# Shaping a minibinder for a dTTP/UTP pyrophosphatase

How does a small protein grip a surface where backbone hydrogen-bonding groups, greasy side chains and charges of both signs lie close together? Each polar group it buries gives up water and needs a partner in return. This site, on a dTTP/UTP pyrophosphatase from a Deltaproteobacteria bacterium, poses that problem to a 64-residue minibinder. All structures and binding effects described here are computed, not measured.

Target sequence: MMRLVLASISPRRRELLESLRIPFLAVAPHFEEISDSRLSPSEEALSFAQAKAESLRSDYPDAWIIGGDTLIALAGEKIGKPRDARDAERMLKKLSGKRHEIFTGLALLDAASGKLESSLSRVAIRMKELSATQIAAYVATGEALDKAGAYAIQGLGRDLIESVEGDFDAAVGLPLRELAKILEEWKNAGP

Starting binder: MREITARIFDSNNYLFRVDDQEFYVYKSDDGETWIVEELSEIKNPEIEKELREFLEENLGMKVE

In silico complex, binder last:
Amino acid sequence: MMRLVLASISPRRRELLESLRIPFLAVAPHFEEISDSRLSPSEEALSFAQAKAESLRSDYPDAWIIGGDTLIALAGEKIGKPRDARDAERMLKKLSGKRHEIFTGLALLDAASGKLESSLSRVAIRMKELSATQIAAYVATGEALDKAGAYAIQGLGRDLIESVEGDFDAAVGLPLRELAKILEEWKNAGP
Amino acid sequence: MREITARIFDSNNYLFRVDDQEFYVYKSDDGETWIVEELSEIKNPEIEKELREFLEENLGMKVE
Repeated sequence: MMRLVLASISPRRRELLESLRIPFLAVAPHFEEISDSRLSPSEEALSFAQAKAESLRSDYPDAWIIGGDTLIALAGEKIGKPRDARDAERMLKKLSGKRHEIFTGLALLDAASGKLESSLSRVAIRMKELSATQIAAYVATGEALDKAGAYAIQGLGRDLIESVEGDFDAAVGLPLRELAKILEEWKNAGP
Repeated sequence: MREITARIFDSNNYLFRVDDQEFYVYKSDDGETWIVEELSEIKNPEIEKELREFLEENLGMKVE
């Protein structure tokens, strides 16, 4: 097994990858996440996942590098992180009672050769019909801040969700099923 | 709305899975359009239609 680097400091991505029981190093990517309105949510999730992995290539030239990116979209509109609690309430009101999509891009880069494989996952989320009181109570927990869509699909935010259709790990931040397949195939292909 | 996953081998070659159906999606020889090839033994036109819409709407692919 080559040295494995996760180009992310996200606790959720680190915890997910730990479940594969493969040693790895988690490193902050050298990449600034600035939304590009010309890219669809799918295109941006893929592009950012790839850019994060690529950003560490020169620092870890003998490693396999994992990049990930997760976006929320409602009817094609990217739903970013809230600026503050009021913005979080606005976002949740917008999502309430509707279906939205979580797109997660994954990239695996062999830094030595430049070989790059990617995956894209679309997970459909139906949010419960939420009252203003329920929204305010959730935002008051503090969990909504720093989360795209103003909620965490794990933790307290799971109570806001009526249904999840698709790979739940992808919706959390890393599609372990797809990553494990790619890692196994690269391992079996040998040097 | 169905689950969609894609594995991207390079910029021109994608393997999609939509529910239990698999599709190879690749750029045509002219480089302008994309070809959708059903790989599953039992075809499902409604799933293929959903994939074609996803490709055009979400990935900007002009599908033949």

Each candidate is made from, and compared with, the reference: the best design so far, initially the starting binder.

## R7E/F9Y

On the binder's first strand, Arg7 forms salt bridges with target Glu117 and Glu185 and rests against Ile182, while Phe9 grazes target Leu116 and Glu117. Does R7E/F9Y strengthen or weaken the complex?

It weakens it greatly in the prediction, leaving no reliable pose. Glutamate facing glutamates probably turns attraction into repulsion, though Tyr9 may contribute.

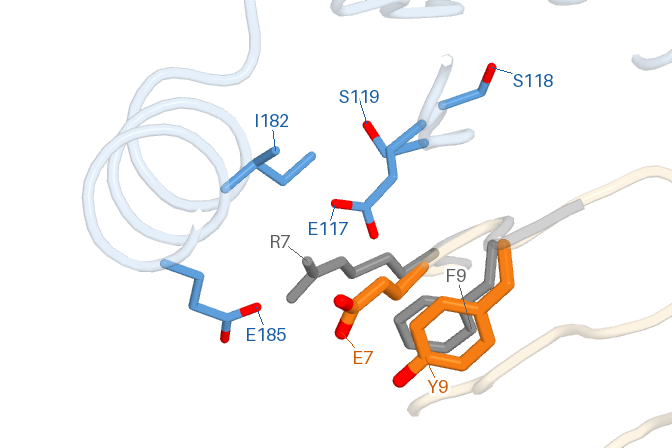
R7E/F9Y overlaid on the reference pose near target Glu117 and Glu185, with old side chains gray, new ones orange and target residues blue. In every panel, a dashed line is a polar contact in that particular model; only those that persist from model to model count as bonds in the text.

## R7Q/F54M

Here Arg7 becomes neutral, and the binder's helix loses Phe54, which lies against target Phe103, Leu120 and Arg122. Would this help or hurt the interaction?

It is predicted to hurt badly, with no convincing complex. Glutamine cannot form salt bridges and methionine lacks a flat ring; either could be responsible.

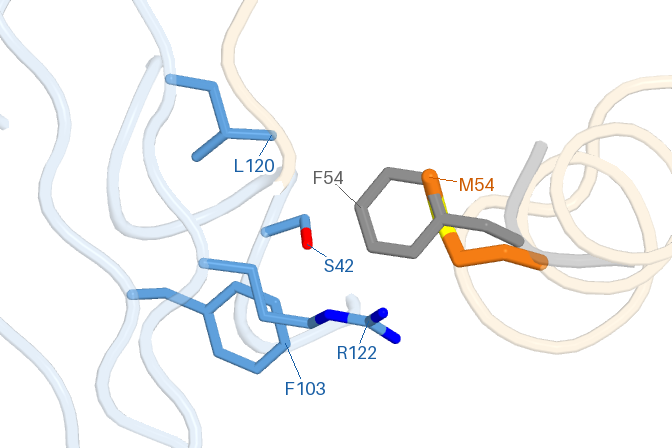
F54M overlaid on the reference pose near target Phe103, Leu120 and Arg122.

## R7E/I8L

The charge reversal at Arg7 now accompanies a replacement of binder Ile8, which touches target Leu46, Ser118 and Ser119 and pairs backbones with Ser118. What happens to binding?

It likely falls steeply, and the pose is uncertain. Charge repulsion could explain this alone, so leucine's effect is unknown.

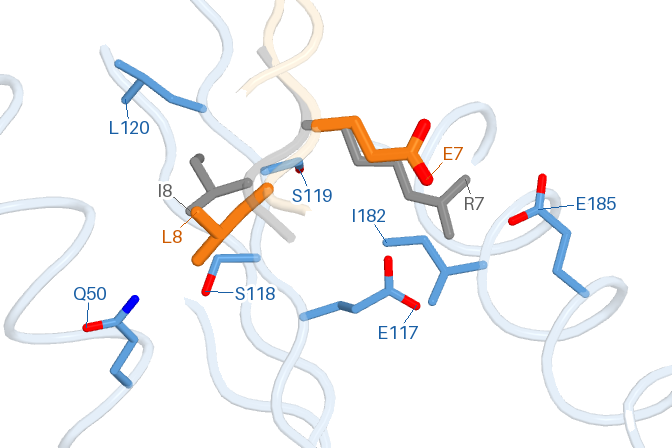
R7E/I8L overlaid on the reference pose near target Glu117, Ser118 and Glu185.

## R17E/N58E

Binder Arg17, on the second strand, pairs with target Glu178 but sits near the positive Arg177 and Lys181. The binder's helical Asn58 makes a backbone hydrogen bond to target Ser40. Does R17E/N58E improve binding?

No, predicted binding is far worse. Without a trustworthy pose, contacts cannot say why.

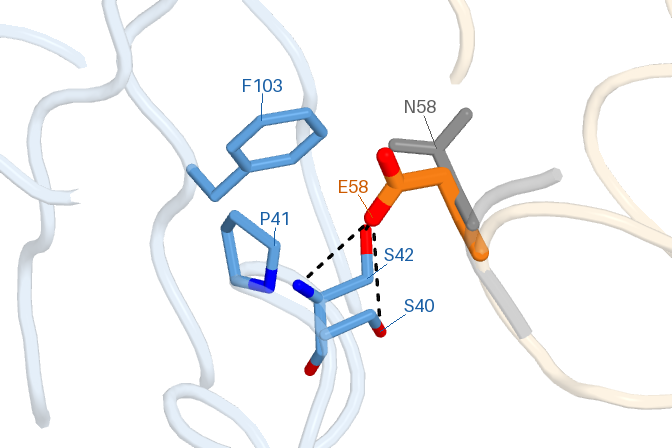
N58E beside target Ser40, Pro41, Ser42 and Phe103.

## A6S/E50R

Binder Ala6 pairs backbones with target Leu120, and Glu50, on the binder's helix, forms a salt bridge with target Arg122. Can you say whether A6S/E50R raises binding?

It doesn't; predicted binding drops sharply and no clear pose emerges. Arginine facing Arg122 is a plausible cause, although serine may also cost something.

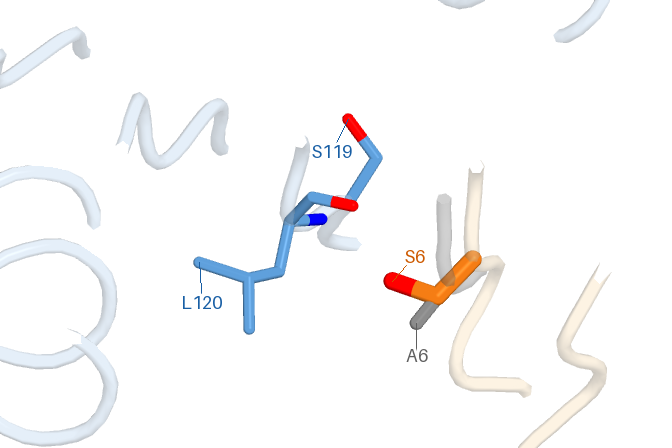
A6S overlaid on the reference pose near target Ser119 and Leu120.

## Y24K/G60N

Tyr24, on the binder's third strand, has no lasting target contact, and its loop residue Gly60 only brushes target Glu43. Should Y24K/G60N be avoided?

No, it boosts predicted binding and becomes the reference. Lys24 still has no regular partner, Asn60 still only brushes Glu43, and binder Arg7 loses its packing against target Ile182. The contacts do not explain the gain.

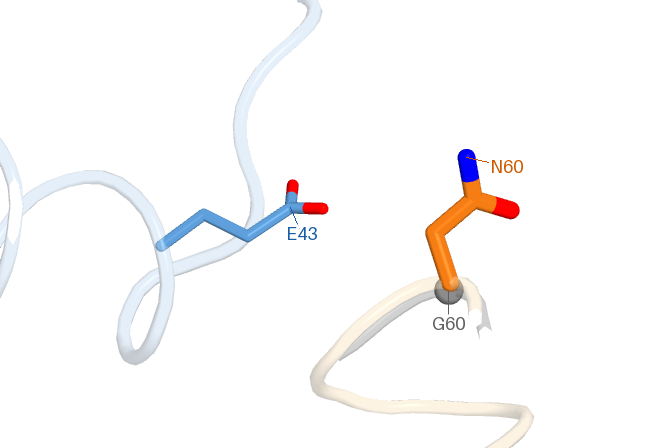
G60N beside target Glu43.

## R7D

Only binder Arg7 changes here, still bridging target Glu117 and Glu185 in the reference. Does aspartate strengthen or weaken the complex?

It weakens the modelled complex drastically, leaving no dependable pose. This isolates position 7, and since glutamate and glutamine also accompanied large losses, a positive charge probably matters here.

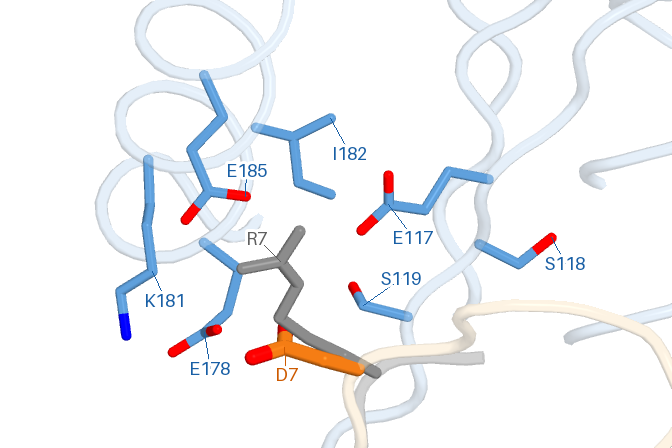
R7D overlaid on the reference pose near target Glu117, Ile182 and Glu185.

## M1F/I8F

The binder's terminal Met1 lies against target Arg99, Glu101, Arg122 and Ala124, while Ile8 still meets target Leu46, Ser118 and Ser119. Would phenylalanine at both positions help or hurt?

It is expected to hurt severely, and the binder finds no settled placement. A rigid ring may fit poorly at either spot.

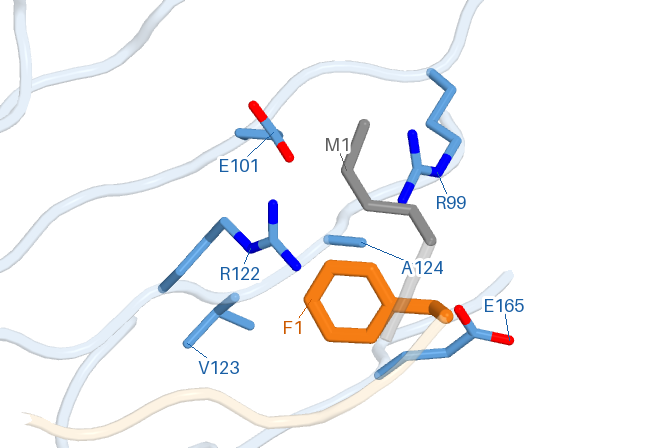
M1F near target Arg99, Glu101, Arg122 and Ala124.

## N58E/N60K

Binder Asn58 has its backbone hydrogen bond to target Ser40, and Asn60 skims target Glu43. What happens to binding in this candidate?

It likely goes up, and this becomes the reference. Glu58 keeps the backbone bond, adds hydrogen bonds to target Ser40 and Ser42, including Ser42's backbone, and nestles against Ser42 and Phe103. Lys60 forms a salt bridge with Glu43, while binder Ile8 loses touch with target Ser119.

Carboxylates suit the hydroxyls and exposed backbone amides at the start of a helix, as here. Both replacements may contribute, and the earlier loss with R17E/N58E shows that Glu58 guarantees nothing.

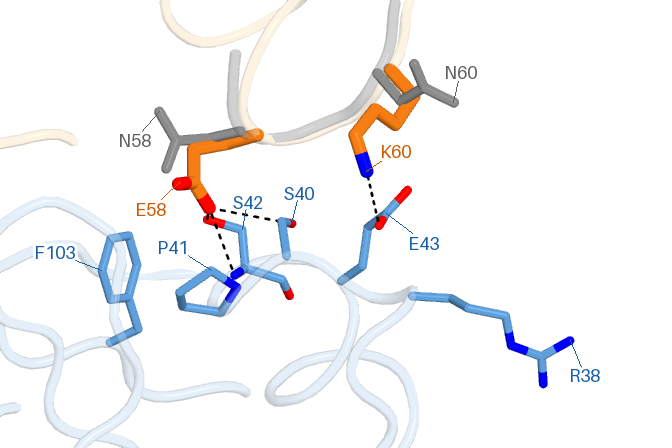
N58E/N60K beside target Ser40, Ser42, Glu43 and Phe103.

## I8V/F9W

Binder Ile8 rests on target Leu46 and Ser118, and Phe9 now leans on target Glu117. Does shrinking one and enlarging the other improve binding?

No, computed binding is much worse, with no credible pose. Valine may leave a gap, or tryptophan may crowd the strand.

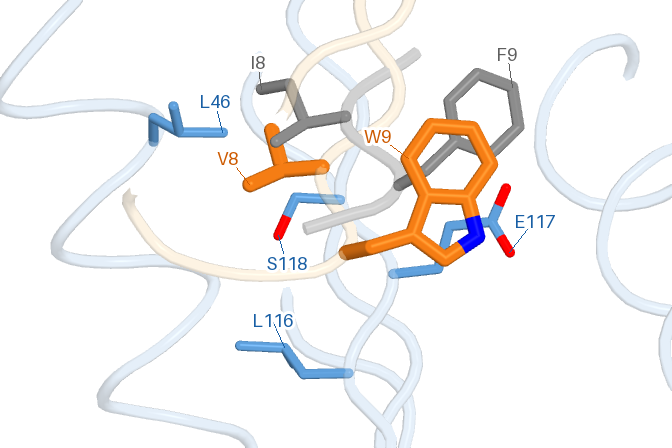
I8V/F9W near target Leu46, Leu116, Glu117 and Ser118.

## Y26H/E50D

Tyr26, on the binder's third strand, has no persistent target contact, whereas Glu50 pairs with target Arg122. Would you say Y26H/E50D raises binding?

It doesn't; it lowers predicted binding. Neither new residue holds a target contact, although binder Lys60 gains a hydrogen bond to the backbone of target Arg38. Aspartate seems too short to reach Arg122, but His26 could also matter.

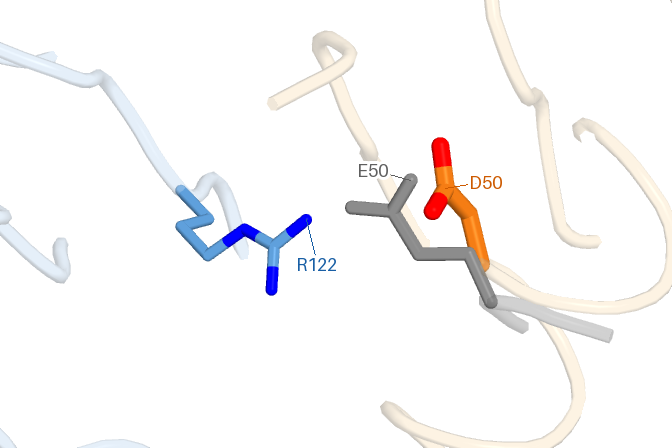
E50D near target Arg122.

## E3A

Glu3, in the binder's opening loop, touches target Gly166 and forms a salt bridge with target Arg177. Should trimming it to alanine be avoided?

No, predicted binding improves, making this the reference. Ala3 settles against target Glu165, and binder Phe9 loses contact with target Glu117. Removing a negative charge near Glu165 may outweigh the lost salt bridge.

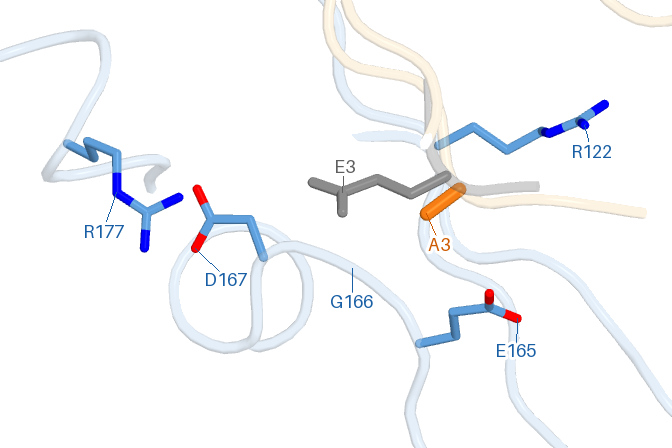
E3A near target Glu165, Gly166 and Arg177.

## A6T/E50Y

Binder Ala6 now hydrogen-bonds through its backbone to target Ser119 and Leu120, and Glu50 still pairs with target Arg122. Does A6T/E50Y strengthen or weaken the complex?

The prediction is that it weakens it greatly. Thr6 keeps those bonds and adds packing against Leu120, while Tyr50 offers Arg122 only a hydrogen bond. Every candidate that gives up this salt bridge fares worse, suggesting it matters, though none changes position 50 alone.

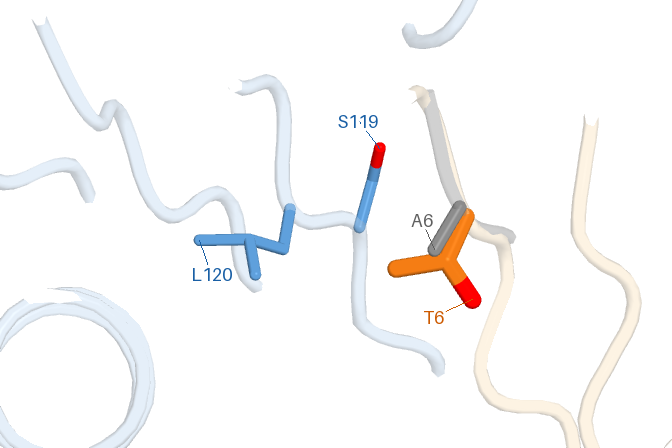
A6T beside target Ser119 and Leu120.

## R17E/S28G

Binder Arg17 still sits among target Arg177, Glu178 and Lys181, and Ser28, in a binder loop, has no regular target partner. Would R17E/S28G help or hurt?

Neither, really: predicted binding is about the same, so the reference stays. Gly28 makes no lasting contact, and Glu17 pairs with Arg177 but lies near Glu178, apparently trading one mix of attraction and repulsion for another. Since Glu17 is tolerated here, the loss with R17E/N58E may reflect that combination or its background.

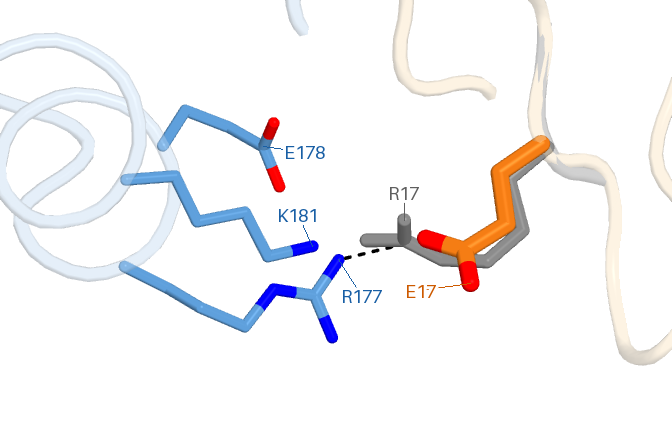
R17E among target Arg177, Glu178 and Lys181.

## E58L

Binder Glu58 hydrogen-bonds to target Ser40 and Ser42 and lies against Phe103. What happens to binding with leucine there?

It likely drops a long way. Leu58 touches target Ser42, Glu43 and Leu120, and binder Phe54 gains contact with Ser42, but position 58's hydrogen bonds vanish. Greasy packing apparently cannot replace them.

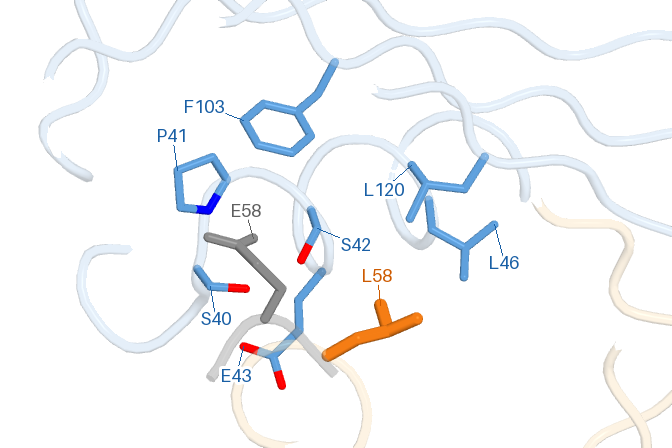
E58L near target Ser40, Ser42, Glu43 and Leu120.

## What this target wants

The best design carries E3A/Y24K/N58E/G60K. Its predicted binding is far better than the starting binder's, and its modelled interface is confident.

Final binder: MRAITARIFDSNNYLFRVDDQEFKVYKSDDGETWIVEELSEIKNPEIEKELREFLEEELKMKVE

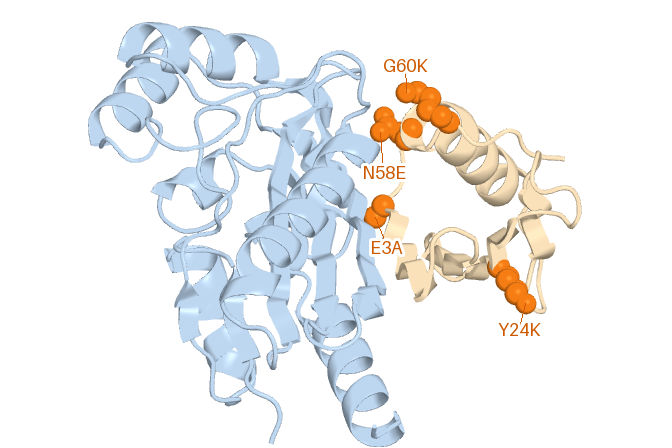
The final complex, with the target pale blue, the binder pale orange and side chains that differ from the start as orange spheres.

The predictions favor a binder strand that pairs through Ile4, Ala6 and Ile8 with the backbone of target Arg122, Leu120 and Ser118. Single replacements support arginine at binder position 7, facing target Glu117 and Glu185; glutamate at 58, hydrogen-bonding to target Ser40 and Ser42; and a small neutral residue at 3, beside target Glu165.

Paired replacements suggest, less firmly, that the binder should keep Glu50 reaching target Arg122, Lys60 opposite target Glu43, Ile8 against target Leu46, and Phe54 against target Leu120 and Arg122. Binder position 17 appears able to take either charge.

The predictions argue against an acidic residue at binder position 7, a greasy one at 58 and, more tentatively, shortening Glu50, removing its charge or putting bulkier rings at positions 1, 8 and 9.